Mutations in a nanobody designed against a Bacteroidota dehydrogenase

The target was a dehydrogenase from Bacteroidota.

Target sequence: MKKTFLIAALLLFANSITFAQDDLKAVRATLTDYMEGTSKGQIARIKRAFTPNAALYSVNPDGTEKRLPIATYIGYFKEGQARDRKGKIISVDIVNDAAHAKVEIISGNTRFTDYMLLLKLKDGWKIINKSYTRENIN

Starting nanobody, numbered sequentially along the chain: QLQLVESGGGLVQAGGSMRLSCAASGSISTHFPGWHRQAPGKQRELVAAITRSGTYYDDSVKGRFTISRDNTKNTVYLQMNSLKVEDTAVYYCARVDWLDDFDTYWGQGTQVTVSS

All structures and changes in binding were predicted computationally, and none was confirmed by measurement.

The first candidate had serine in place of Arg52 and aspartate in place of Ser53, in the nanobody's CDR2 loop. Following these mutations, predicted binding was reduced. Ser52 still hydrogen-bonded to the target backbone but lacked arginine's packing against target Tyr76 and Lys78, while Asp53 lost the backbone hydrogen bond to target Gly75. Either loss could have mattered, and the starting design remained the baseline.

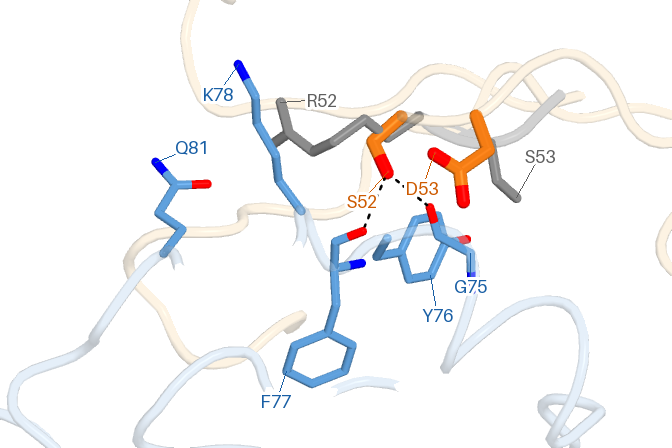
Serine and aspartate (orange) in place of binder Arg52 and Ser53 (gray), with target Gly75, Tyr76, Phe77 and Lys78 (blue). In every panel, a dashed line is a polar contact in that particular model; some don't hold up in repeat predictions, and the text doesn't count them.

According to the model, leucine in place of both Trp98 and Asp101, in CDR3, likely diminished binding. Leu98 lay against target Tyr76 instead of Gln81. Leu101 still touched target Phe112 but, being uncharged, could not replace aspartate's salt bridges to target Arg83 and Arg85. That loss was a plausible cause, and both mutations were dropped.

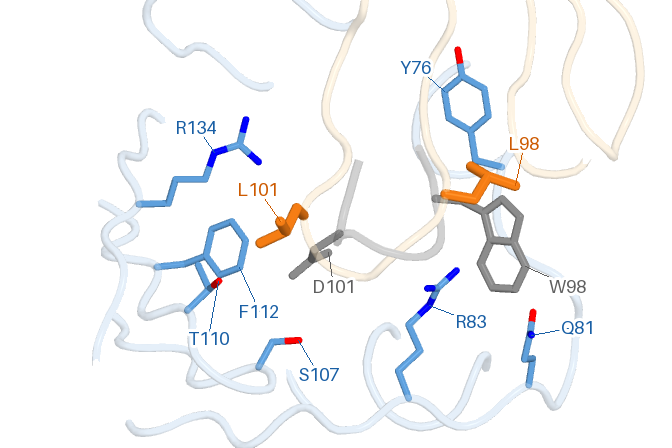
Leucine in place of binder Trp98 and Asp101, with target Tyr76, Gln81, Arg83 and Phe112.

Tyrosine in place of Arg52 was expected to leave the strength of the complex about the same. It preserved the backbone hydrogen bond to target Gly75 and the packing against Tyr76 and Lys78, trading a hydrogen bond to the Tyr76 backbone for contact with target Phe77. A ring apparently served as well as arginine's long chain, but the baseline stood.

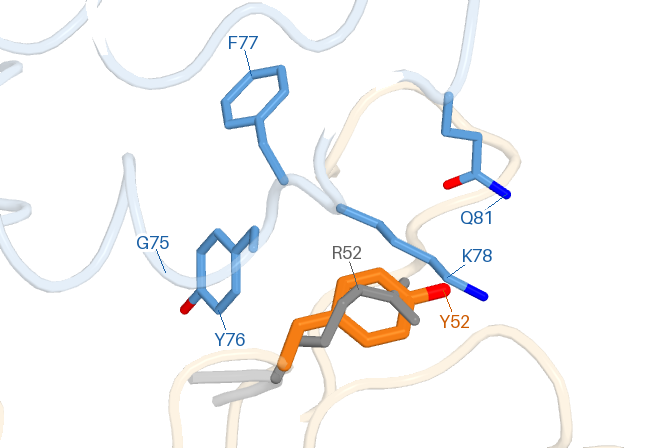
Tyrosine in place of binder Arg52, with target Tyr76, Phe77 and Lys78.

With serine in place of Arg52 as the sole mutation, predicted binding was reduced. The hydrogen bonds to the backbone of target Gly75 and Tyr76 survived, but the packing against Tyr76 and Lys78 did not. This suggested that side-chain reach mattered here, and arginine stayed.

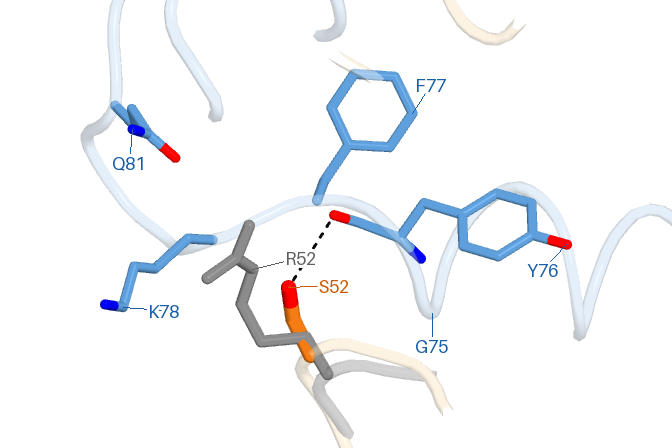
Serine in place of binder Arg52, with target Gly75, Tyr76 and Lys78.

The next candidate combined lysine in place of Arg52 with tyrosine in place of Phe102, in CDR3. By the model's account, the pair likely diminished binding greatly. Phe102 had nestled among target Tyr73, Tyr76, Phe77 and Arg83. The mutant could not be placed reliably on the target, so its contacts offered no explanation, and it was discarded.

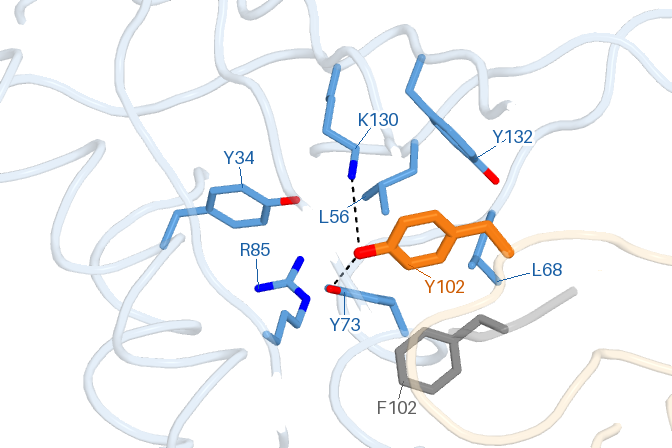
Tyrosine in place of binder Phe102, with target Tyr34, Leu68, Tyr73 and Tyr132.

Glycine in place of Ser53, together with lysine in place of Leu99 in CDR3, was expected to leave binding essentially unchanged. Gly53 kept the hydrogen bond to target Gly75, which required only backbone atoms. Leu99 had merely grazed target Arg83, and Lys99 found no lasting partner. Neither original side chain seemed essential, and neither mutation was carried forward.

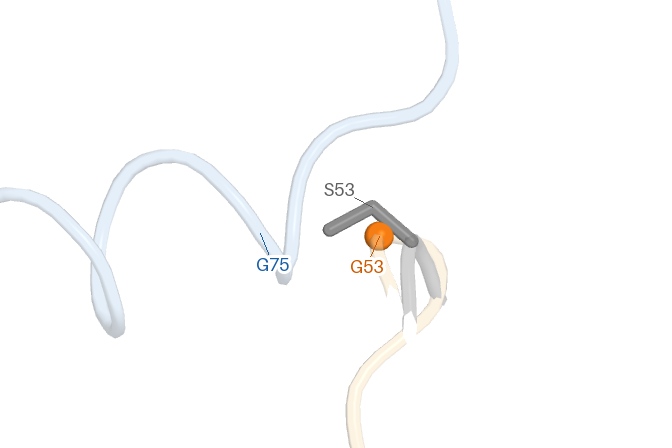
Glycine in place of binder Ser53, with target Gly75.

Following the introduction of proline in place of Thr51, in CDR2, predicted binding was practically unaltered. Proline gave up threonine's hydrogen bond to the backbone of target Gly75 but still rested against Gly75 and Tyr76. The bond may have been dispensable, or offset by shifts in packing elsewhere. The baseline kept threonine.

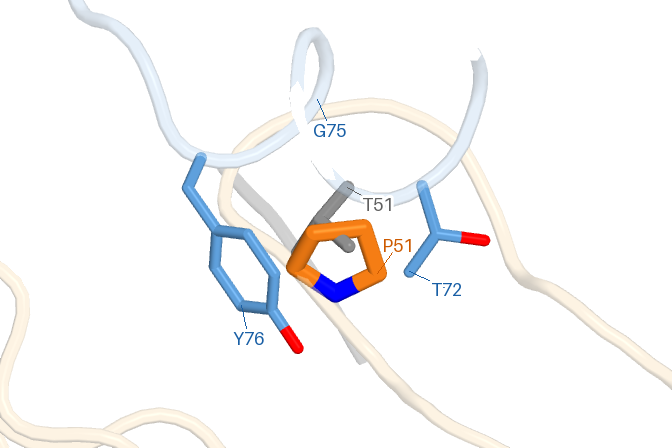
Proline in place of binder Thr51, with target Thr72, Gly75 and Tyr76.

From what the model indicated, glutamine in place of Trp98 likely enhanced binding. The backbone hydrogen bond to target Arg83 persisted, tryptophan's contact with target Gln81 disappeared, and binder Asp101 came to touch target Ser107. The contacts did not clearly explain the gain, although removing the bulky ring may have let the loop settle better. This candidate became the baseline.

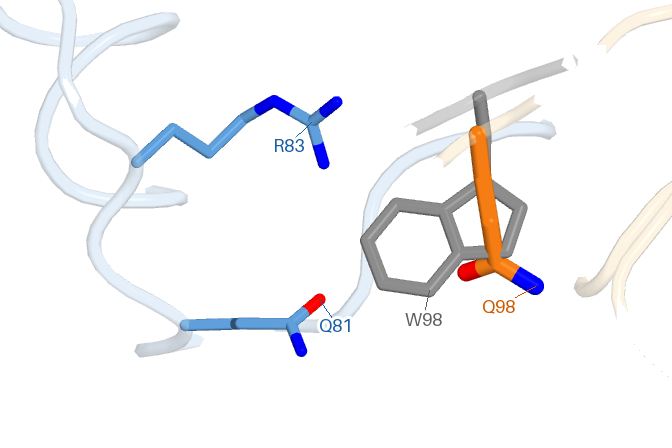
Glutamine in place of binder Trp98, with target Gln81 and Arg83.

On this new baseline, tyrosine in place of Arg52 was expected to leave the complex about as stable. Arginine had leaned on target Lys78, whereas the ring also covered Tyr76 and Phe77. Meanwhile, binder Ser53 lost its hydrogen bond to target Gly75, and binder Asp101 its salt bridge to target Arg83. Gains and losses perhaps cancelled, and arginine was retained.

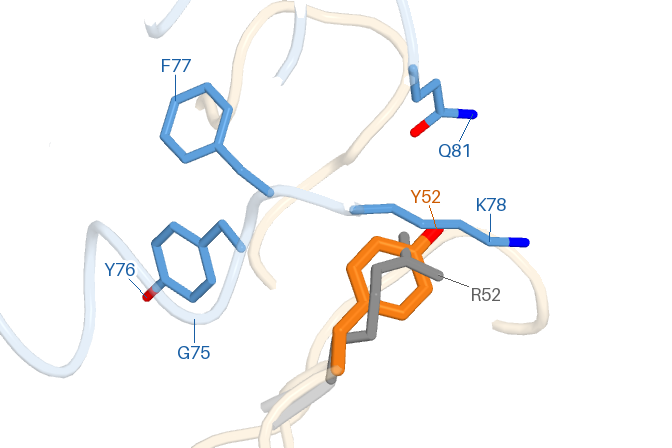
Tyrosine in place of binder Arg52, with target Gly75, Tyr76, Phe77 and Lys78.

With arginine in place of Ser53 and serine in place of Thr104, in CDR3, predicted binding was sharply reduced. Arg53 reached target Ile43 and Ile74 but brought its positive charge close to target Lys47. Ser104 preserved threonine's hydrogen bond to target Lys66. Repulsion was therefore a reasonable suspect, though the mutations were not tested separately. Both were dropped.

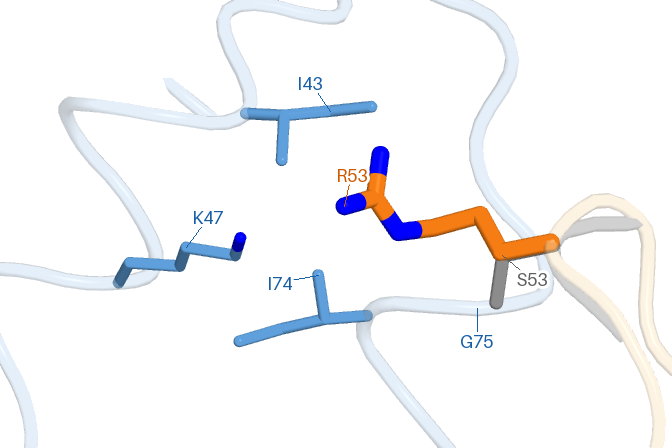
Arginine in place of binder Ser53, with target Ile43, Lys47 and Ile74.

Isoleucine in place of Thr104 was expected to weaken the complex. Threonine had hydrogen-bonded to target Lys66; isoleucine did so through its backbone and pressed against Lys66 and Leu68. The added nonpolar contact brought no net benefit, suggesting that a small polar side chain better suited the lysine's surroundings. Threonine stayed.

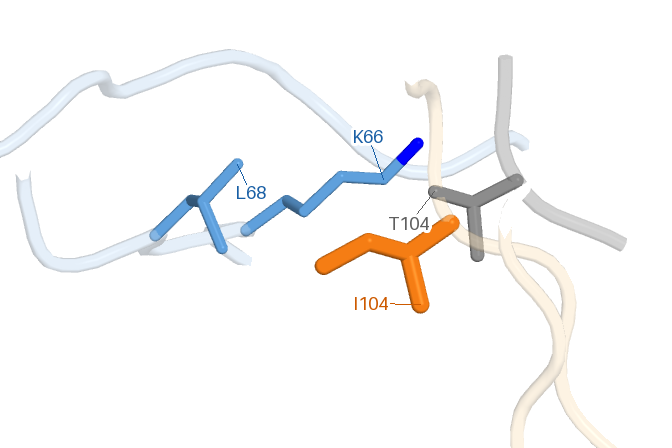
Isoleucine in place of binder Thr104, with target Lys66 and Leu68.

Following the introduction of tyrosine in place of Phe102 alone, predicted binding was reduced. The ring remained among target Tyr73, Tyr76 and Phe77 but lost contact with target Arg83, which also lost its hydrogen bond to binder Gln98. The extra hydroxyl probably fitted poorly in this largely aromatic site, and phenylalanine was kept.

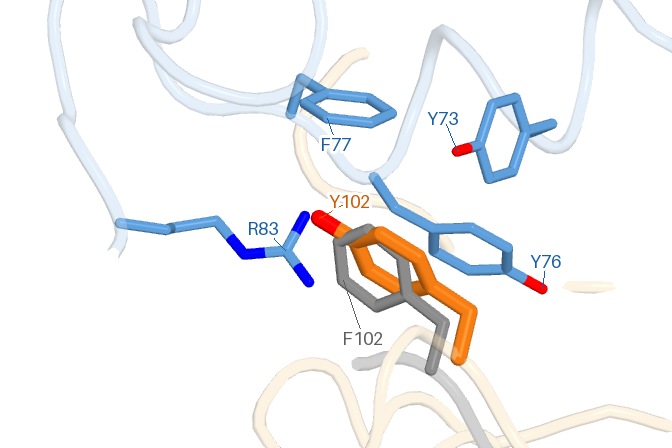
Tyrosine in place of binder Phe102, with target Tyr73, Tyr76, Phe77 and Arg83.

According to the model, alanine in place of Asp101 likely diminished binding severely. Alanine still touched target Phe112 but lost the contact with Ser107 and the salt bridges to Arg83 and Arg85. Binder Asp100 also lost its backbone hydrogen bond to target Arg134. Like the earlier candidate carrying Leu101, this one pointed to a need for negative charge beside the target's arginines. The baseline stood.

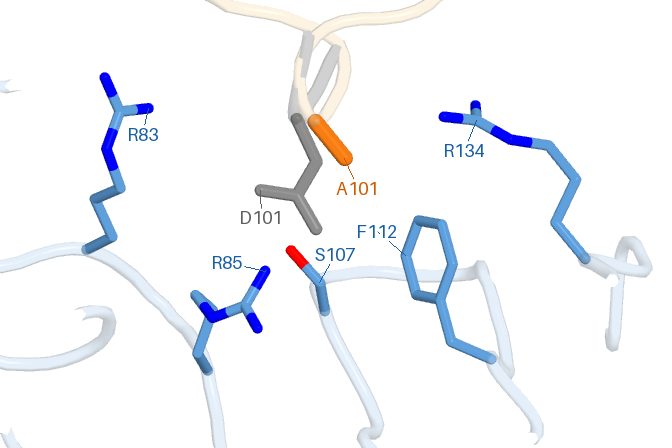
Alanine in place of binder Asp101, with target Arg83, Arg85, Ser107 and Phe112.

Valine in place of Ile28, in CDR1, with threonine in place of Asp100, in CDR3, was expected to strengthen the complex. Neither residue at position 28 made persistent contact with the target. Thr100 gave up the salt bridge to target Arg134 but kept the backbone hydrogen bond. Binder Asp101 gained its own backbone bond to Arg134 while losing its salt bridge to target Arg83. A rearranged loop may have helped, but neither mutation could be credited alone. Both entered the baseline.

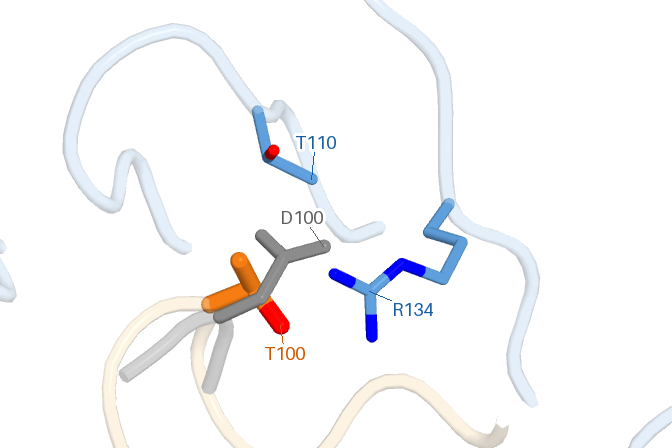
Threonine in place of binder Asp100, with target Thr110 and Arg134.

With methionine in place of Tyr56, in CDR2, and tyrosine in place of Asp103, in CDR3, predicted binding was enhanced. Tyr56 had touched target Pro69, whereas the flexible methionine met Thr72 on a target helix. Tyr103 lay against target Arg134, as aromatic rings often do with arginine, without aspartate's salt bridge. In the binder framework, Gln38 gained a hydrogen bond to target Thr64, and Gln43 a contact with target Arg67. The source of the gain was not isolated, and both mutations were kept.

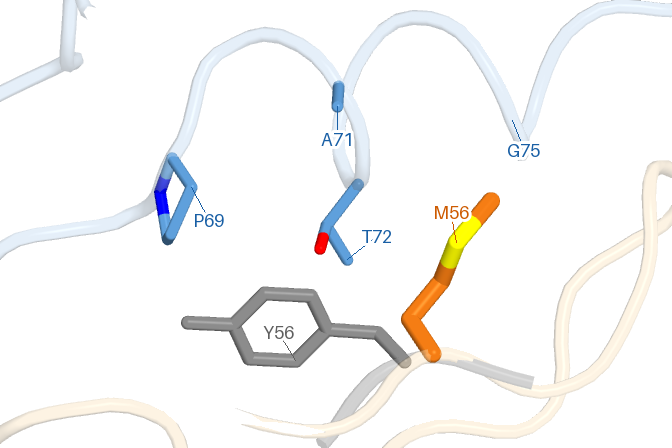
Methionine in place of binder Tyr56, with target Pro69 and Thr72.

This candidate was the best overall. It carried Val28, Met56, Gln98, Thr100 and Tyr103, had a confidently modelled interface, and was predicted to bind far better than the starting nanobody.

Final sequence: QLQLVESGGGLVQAGGSMRLSCAASGSVSTHFPGWHRQAPGKQRELVAAITRSGTMYDDSVKGRFTISRDNTKNTVYLQMNSLKVEDTAVYYCARVDQLTDFYTYWGQGTQVTVSS

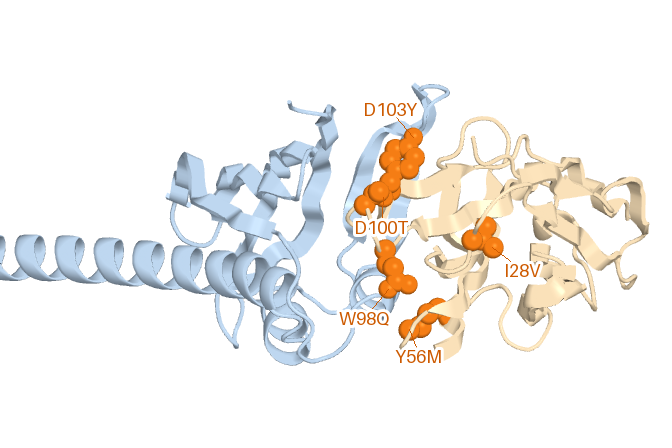
The whole final complex, with the target in pale blue, the binder in pale orange and the mutated side chains as orange spheres.

Against this target, the predictions favored an interface anchored by CDR3, with aspartate at binder position 101 facing target Arg85 and phenylalanine at 102 among target Tyr73, Tyr76 and Phe77. At binder positions 98 and 100, modest polar residues sufficed while the backbone bonded to target Arg83 and Arg134. The neighboring acids at 100 and 103 were replaceable, although their replacements improved the design only in tests with a partner mutation. Threonine was preferred at 104, beside target Lys66. In CDR2, the predictions favored a long or aromatic side chain at 52 that reached target Lys78, and a small residue at 53 against target Gly75. They argued against removing the charge at 101, adding a hydroxyl at 102, shortening 52 to serine, putting isoleucine at 104 and, less certainly, placing a positive charge at 53 near target Lys47.